The target was the Htaa protein from Jiangella.

Target sequence: MHTFPVIVEEWQFACCGEPFAVGDLVHWRLSLTEDDFSLPEAQVTVDVVSGEPIASEHHGDGALLTVQGGPAAGVTAFGPPRPAGVVVSLTGRFAEDHHELVPESVPLTAGRITRVREALVEYVRRDDALVPDPSTWQLRDVRGFTDRTDGPDEPPLFLVDLQRAEV

Starting nanobody: EVQLVESGGGLVQPGGSLRLSCAASGRISSLDFMSWVRQAPGKGLEWVATIVWSKPLMDYVDSVKGRFTISRDNAKKSLYLQMNSLRAEDTAVYYCAKSDSKKEGEFSRGQGTLVTVSS

Computed backbone of the complex, before any changes:
């Protein structure tokens, strides 16, 4: 089964967007970033080809990346620019956006949701910062996102497994 | 790289209020946190407040609790600091800072905005 993980931030759907669940077909605009969560279930290593840089004050610097091969073959995402037309390896995370943080020129990715997990981590005060404690990650399988906006007990992240939809 | 631009500083009387803003360009990770730090003339950097980007978890230095409020707008990639009941000791250059996802314990920060509380 060819699936790849996508991070969905709770705030993206708390205000707006359709609730999603296992079995749904979604059309999501994705970013790919190199951030390290210390959460292996969210991490991907993919070969990508970059288009020309997309410069925008609102979006920051980036480019359209197209995944070459593997479970996410053909996925498009907004990510760090690379030399155009060269295949390069990138280790990072996909994330969903429907608040124009990813340029509208980035094509939507069609995929079927095969799994949804809530991802919870505790934050600790360390010196002058609130930092996540990666030893406290907990993943819990759930049916999907419900239209809930209550309280600080809401998980900060969903980890959604997508299977590319066939053409 | 994230670029951070602070604004909203100025001259204010003791007991007055100011609202600082920080606009980010580039990417902010779900686990990132953003902070306000300040530097008074002749002193080192002092942490003021922190908020986790993806949820409303925040903390403050004791000297500003009850007077300052940190907040953010995720869709606008903006961080705010509402400062009330200002005191002379709050005079400083205020910096917006973001955790560095590639270098633990390091922060990106902007150029700062000057707040002067004139007694």
């Amino acid at each position: 089964m060819h699936t790849f993980p996508v991070i969905v931030e709770e705030w993206q759907f708390a205000c707006c967007g359709e609730p999603f669940a296992v079995g749904d077909l979604v059309h999501w605009r994705l970013s790919l970033t190199e951030d390290d969560f210390s959460l292996p279930e969210a991490q991907v290593t993919v070969d990508v080809v970059s288009g020309e840089p997309i410069a925008s004050e609102h979006h920051g610097d980036g480019a359209l990346l197209t995944v070459q091969g593997g479970p996410a073959a053909g996925v498009t995402a907004f990510g760090p620019p690379r030399p155009a037309g060269v295949v390069v390896s990138l280790t990072g995370r996909f994330a969903e956006d429907h608040h124009e943080l990813v340029p509208e020129s980035v094509p939507l990715t069609a995929g079927r949701i095969t799994r949804v997990r809530e991802a919870l981590v505790e934050y600790v005060r360390r010196d002058d910062a609130l930092v996540p404690d990666p030893s406290t990650w907990q993943l819990r399988d759930v049916r999907g996102f419900t239209d809930r906006t209550d309280g600080p007990d809401e998980p900060p992240l969903f980890l959604v497994d997508l299977q590319r939809a066939e053409v | 790289e994230v670029q951070l631009v602070e604004s909203g500083g100025g001259l204010v009387q003791p007991g007055g209020s100011l609202r600082l803003s920080c606009a980010a360009s580039g990417r902010i990770s779900s686990l990132d946190f953003m902070s306000w730090v300040r530097q008074a003339p002749g002193k080192g950097l002092e942490w003021v407040a922190t908020i986790v980007w993806s949820k409303p978890l925040m903390d403050y230095v004791d000297s500003v609790k009850g007077r300052f409020t940190i907040s953010r707008d995720n869709a606008k990639k903006s961080l705010y600091l509402q400062m009330n009941s200002l005191r002379a000791e709050d005079t400083a250059v205020y910096y917006c800072a973001k955790s560095d996802s590639k270098k633990e314990g390091e922060f990106s920060r902007g150029q700062g905005t000057l707040v002067t509380v004139s007694s």

Every structure and outcome here came from a computer prediction, not from an experiment.

## Trial 1: S99R and S101Y

Carrying S99R and S101Y, both in CDR3, the binder was predicted to bind better than the starting design. S99 had had no steady partner, whereas R99 formed a salt bridge with the target's D128. S101 had touched target D35; the larger Y101 hydrogen-bonded to the target backbone at D36 and F37 and rested against P132. Either swap could have supplied the gain, and both went into the current lead.

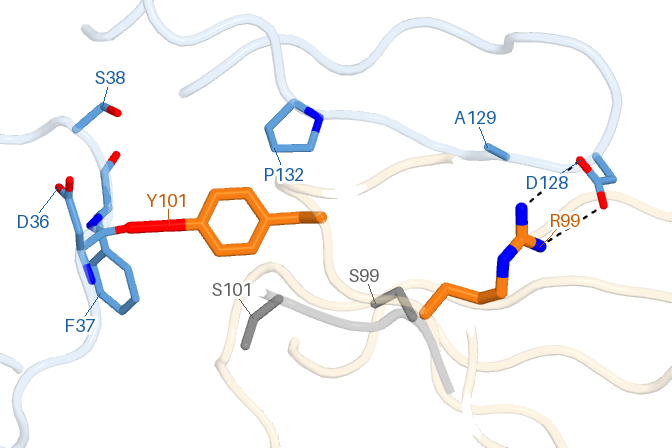
S99R and S101Y, with the old binder laid onto the new pose, old side chains in gray, new ones in orange, and target residues including D36, F37, D128 and P132 in blue. In every panel, a dashed line is a polar contact in that particular model; the discussion ignores those that don't recur across predictions.

## Trial 2: V52L

For V52L, in CDR2, the predicted verdict was a much weaker binder. V52 had nestled against the target's Y123 and L130, but with leucine the binder could not be placed reliably. The longer side chain may have fitted poorly, though there were no contacts to check. Valine stayed.

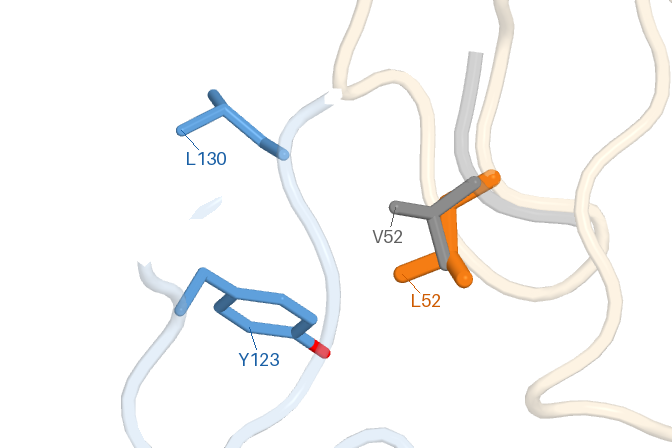
V52L beside target Y123 and L130.

## Trial 3: S29D and T50S

With S29D in CDR1 and T50S in CDR2, predicted binding trailed that of the current lead. S29 had only grazed the target, and D29 gained a salt bridge to its R93. S50 kept threonine's hydrogen bond to the target's D128 backbone but leaned on A129 instead of L130. The binder's F33 also left L130, and its E104 lost a salt bridge to target R126. Thinner packing around L130 was a plausible cost, and neither swap was kept.

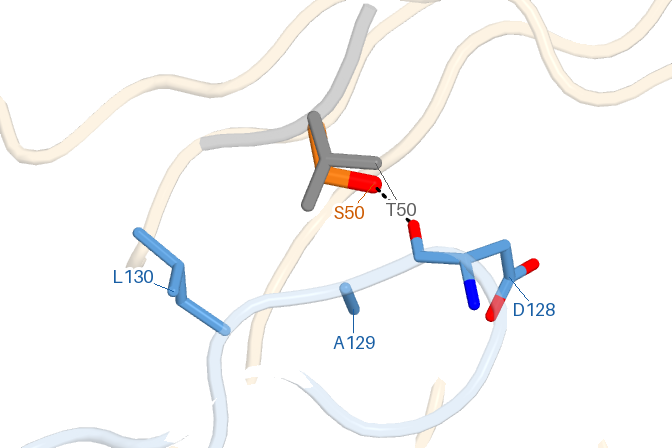
T50S with target D128, A129 and L130.

## Trial 4: G26T

Carrying G26T in CDR1, the binder was essentially unchanged in predicted binding. Glycine had skimmed the target loop from E57 to G60, and threonine merely brushed G60. The position seemed to lie at the rim of the interface, and the current lead kept its glycine.

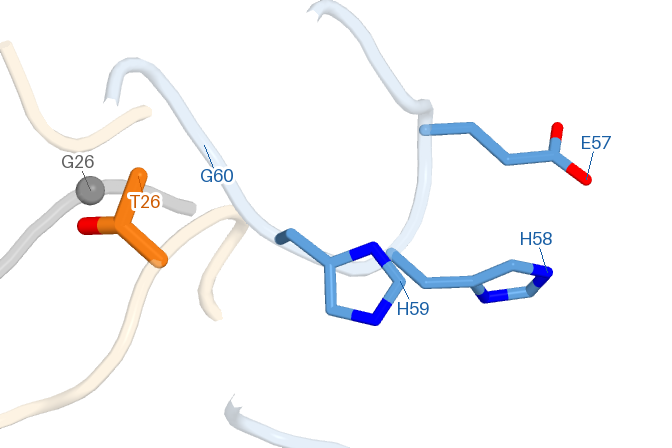
G26T near target E57, H58, H59 and G60.

## Trial 5: F33W

Next came F33W in CDR1, and the computed verdict was impaired binding. F33 had lain against the target's A129 and L130, and tryptophan extended that contact to V131 and P132. The added contacts did not explain the loss, although the bulkier ring may have sat awkwardly along this strand. The swap was dropped.

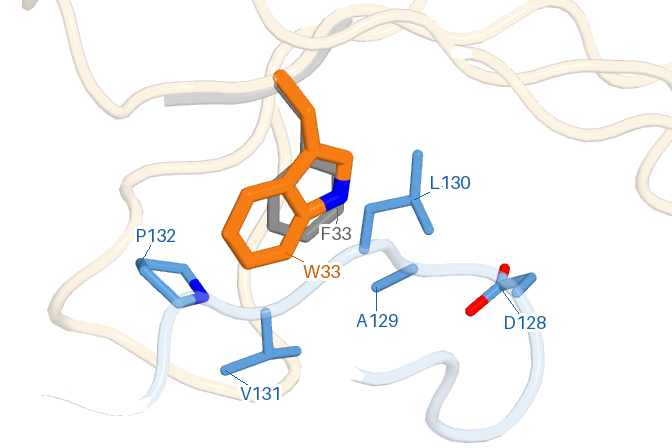
F33W along target residues D128 to P132.

## Trial 6: Y101E and K102R

With Y101E and K102R in CDR3, modelled binding fell behind that of the current lead. Tyrosine's backbone hydrogen bonds and its packing against target P132 gave way to a negative charge near the target's D35. R102, although still positive, did not keep lysine's salt bridge to target D36. Repulsion from this acidic loop and the lost contacts could each have hurt, and the pair was set aside.

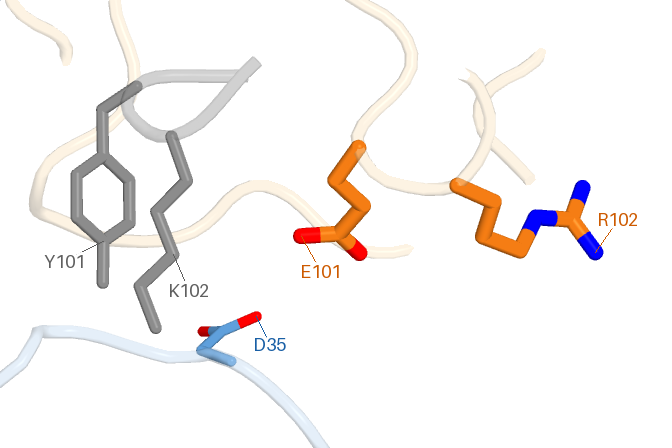
Y101E and K102R near target D35, with the old binder laid onto the new pose.

## Trial 7: V52L and E104W

Carrying V52L again, now with E104W in CDR3, the binder was expected to bind less well than the current lead. L52 touched target Y123 but lost L130, as did the binder's T50. W104 exchanged glutamate's salt bridge to target R126 for broader packing and a hydrogen bond to target D127. The setback was smaller than with V52L alone, so tryptophan may have partly compensated. Neither swap went forward.

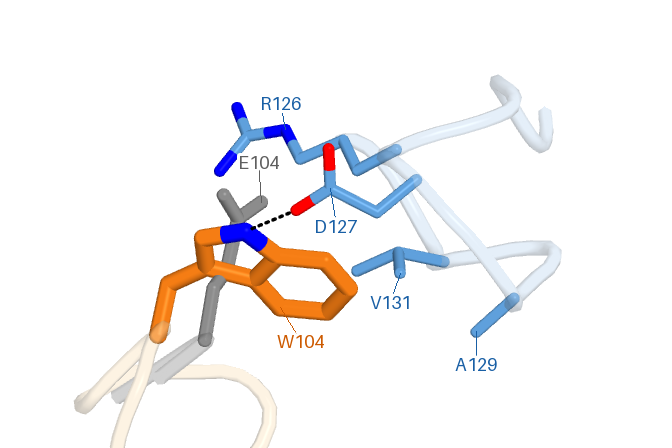
E104W among target R126, D127, A129 and V131.

## Trial 8: R99H and E104D

For R99H with E104D, both in CDR3, the prediction was a roughly equivalent binder. H99 lost the salt bridge to target D128. The shorter D104 scarcely reached target R126, giving up both that bridge and the packing against V131. The contacts did not explain the tie, which suggested that these bridges were worth less than they looked. The current lead stood.

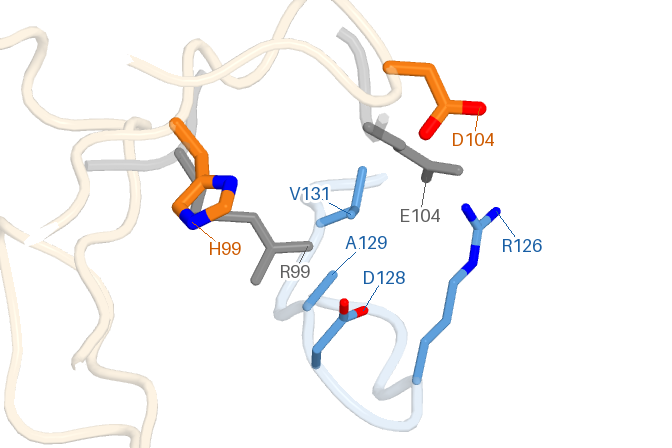
R99H and E104D with target R126, D128, A129 and V131.

## Trial 9: E104P

Predicted binding by the E104P variant surpassed that of the current lead. Proline kept the contact with target V131 but gave up the salt bridge to R126, and the binder's K55 lost a hydrogen bond to the target's E154 backbone. Contacts alone did not account for the gain. Because proline restricts the backbone, it may have steadied CDR3 in a useful shape. This variant became the current lead.

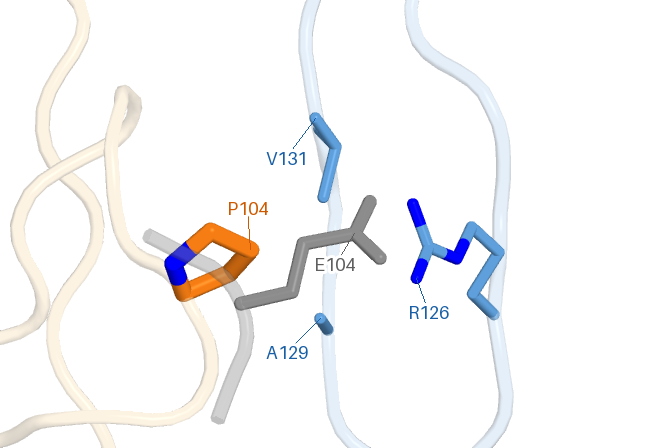
E104P beside target R126, A129 and V131.

## Trial 10: R27F and F33A

Carrying R27F and F33A in CDR1, the binder was impaired in modelled binding. R27 had lain against target T33 and F78, whereas F27 met L101. A33 lost the ring's packing on target A129 and hardly reached L130. The whole binder shifted, and its framework residues A75 and K77 let go of target H99 and H58. The blame could not be divided, and both swaps were dropped.

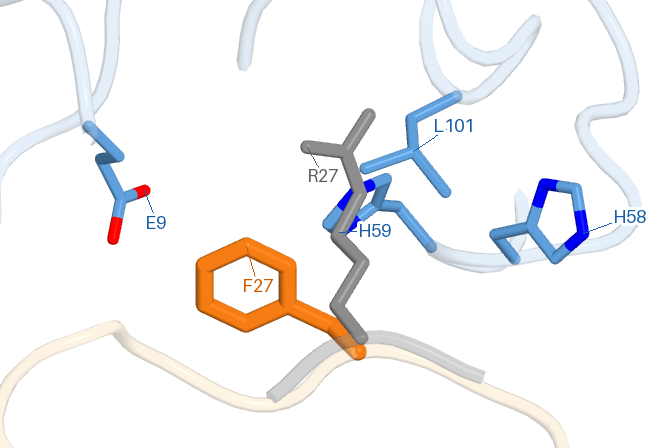
R27F near target E9, H58, H59 and L101, with the old binder laid onto the new pose.

## Trial 11: F33A and Y101P

When F33A was paired with Y101P in CDR3, the computed verdict was a binder about equal to the current lead. A33 still touched target L130, but P101 kept none of tyrosine's contacts with target D35, F37 and P132. Elsewhere some contacts vanished while others appeared, including a salt bridge from the binder's R27 to target D35 and packing of its W47 against target R125. These may have offset the losses. The current lead was retained.

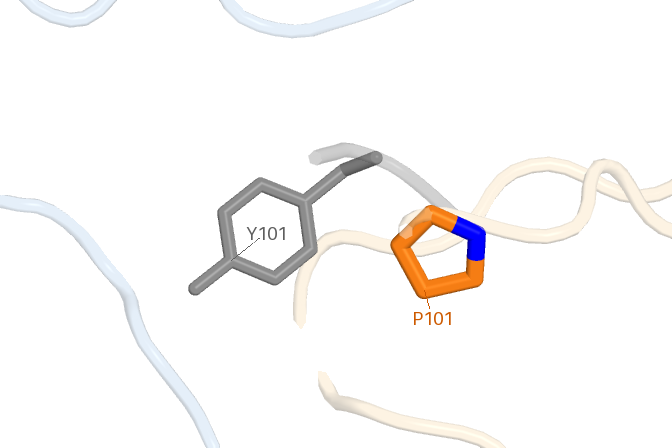
Y101P, with the old binder laid onto the new pose and no target residue close enough to be drawn.

## Trial 12: R99D

With R99D in CDR3, predicted binding fell far short of the current lead's. R99 had paired with the target's D128, and with aspartate no trustworthy pose emerged. Histidine had lost that bridge in trial 8 without evident harm, so the likelier problem was placing one negative charge near another. Arginine stayed.

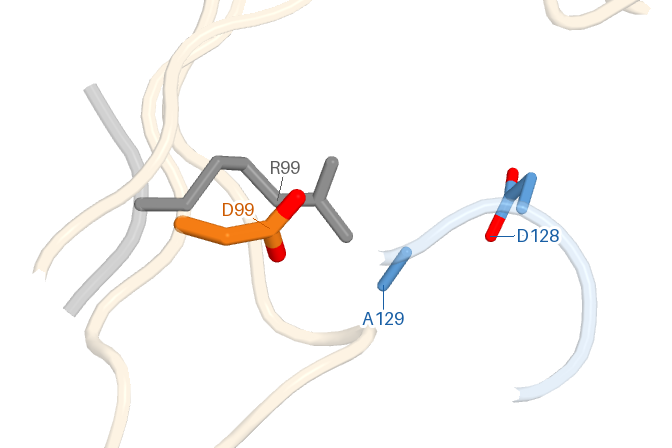
R99D near target D128 and A129.

## Trial 13: D59G and R99G

Carrying D59G in CDR2 and R99G in CDR3, the binder was predicted to be weaker than the current lead. The glycines removed the salt bridges to target R125 and D128, respectively, and may also have loosened the backbone. Since the bridge from position 99 had seemed dispensable, suspicion fell on D59G, but no variant tested it alone. Neither swap was kept.

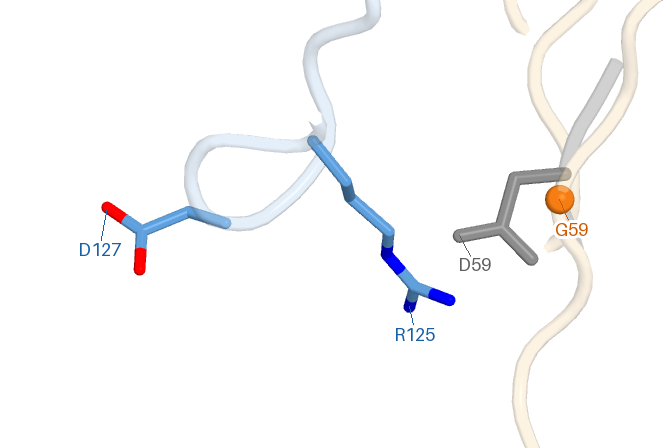
D59G near target R125 and D127.

## Trial 14: F33N and Y101F

For F33N in CDR1 with Y101F in CDR3, the predicted verdict was an improved binder. N33 preserved the packing on target A129 and L130 and added a hydrogen bond to the L130 backbone, which a phenyl ring could not offer. F101 gave up tyrosine's hydrogen bonds but lay against target D36, F37 and P132, suggesting that the hydroxyl was not essential. The binder's W47 and L57 also gained contacts with target R125 and L130, respectively. The credit belonged to the pair, and both entered the current lead.

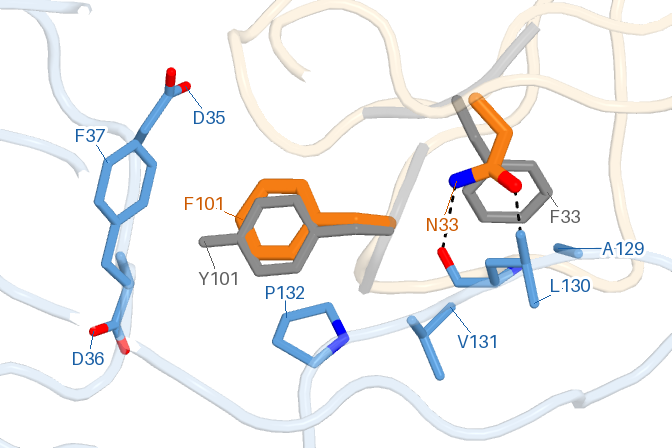
F33N and Y101F with target D35 to F37 and A129 to P132.

## Trial 15: K55L

With K55L in CDR2, computed binding lagged behind that of the current lead. Leucine kept lysine's contact with target Y123 and added P156, while the binder's S54 gained a hydrogen bond to target E9. These contacts did not explain the decline, though a positive charge may have suited the surroundings of target E154. Lysine stayed.

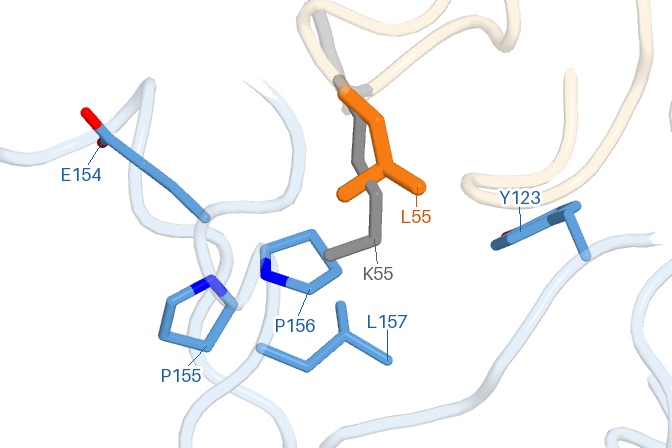
K55L beside target Y123 and E154 to L157.

## The resulting design

The best design overall came from trial 14 and differed from the start by F33N, S99R, S101F and E104P. It was predicted to bind far better than the starting nanobody, with moderate confidence in the modelled interface.

Final sequence: EVQLVESGGGLVQPGGSLRLSCAASGRISSLDNMSWVRQAPGKGLEWVATIVWSKPLMDYVDSVKGRFTISRDNAKKSLYLQMNSLRAEDTAVYYCAKRDFKKPGEFSRGQGTLVTVSS

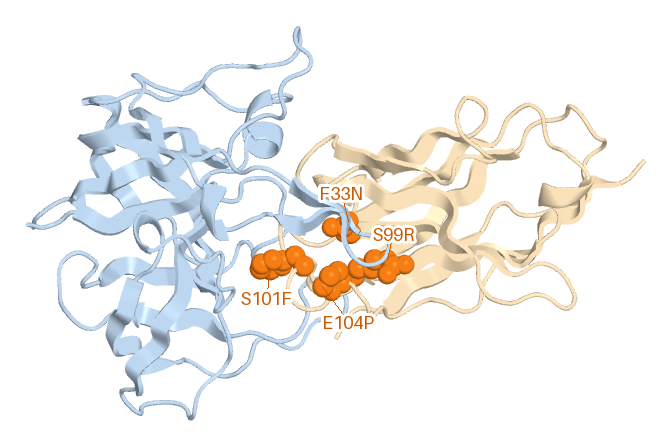
The whole final complex, with the target in pale blue, the binder in pale orange and the side chains that differ from the start as orange spheres.

So what did this target want? The predictions favored a close fit along its stretch from Y123 to P132, especially around L130, which met the binder's N33, T50, V52 and L57. Valine was preferred to leucine at binder position 52, and the best design had a compact side chain at 33 that could hydrogen-bond to the target backbone. Along the same stretch, the binder's W47 and acidic D59 engaged target R125, K55 lay on target Y123, and proline at 104 rested on target V131.

At the target's acidic D35 to F37 loop, the favored designs paired an aromatic ring at binder position 101 with lysine at 102, although proline at 101 was tolerated alongside F33A. The binder's L31 added hydrophobic packing on target F37, P132 and W137. Its R99 was retained but was not among the final steady contacts.

The predictions argued against acidic side chains at binder position 99 and probably 101, extra bulk at 33 and 52, leucine at 55, and glycines at 59 and 99 together. Overall, they appeared to reward side chains of suitable size and charge more than those that simply touched more of the target.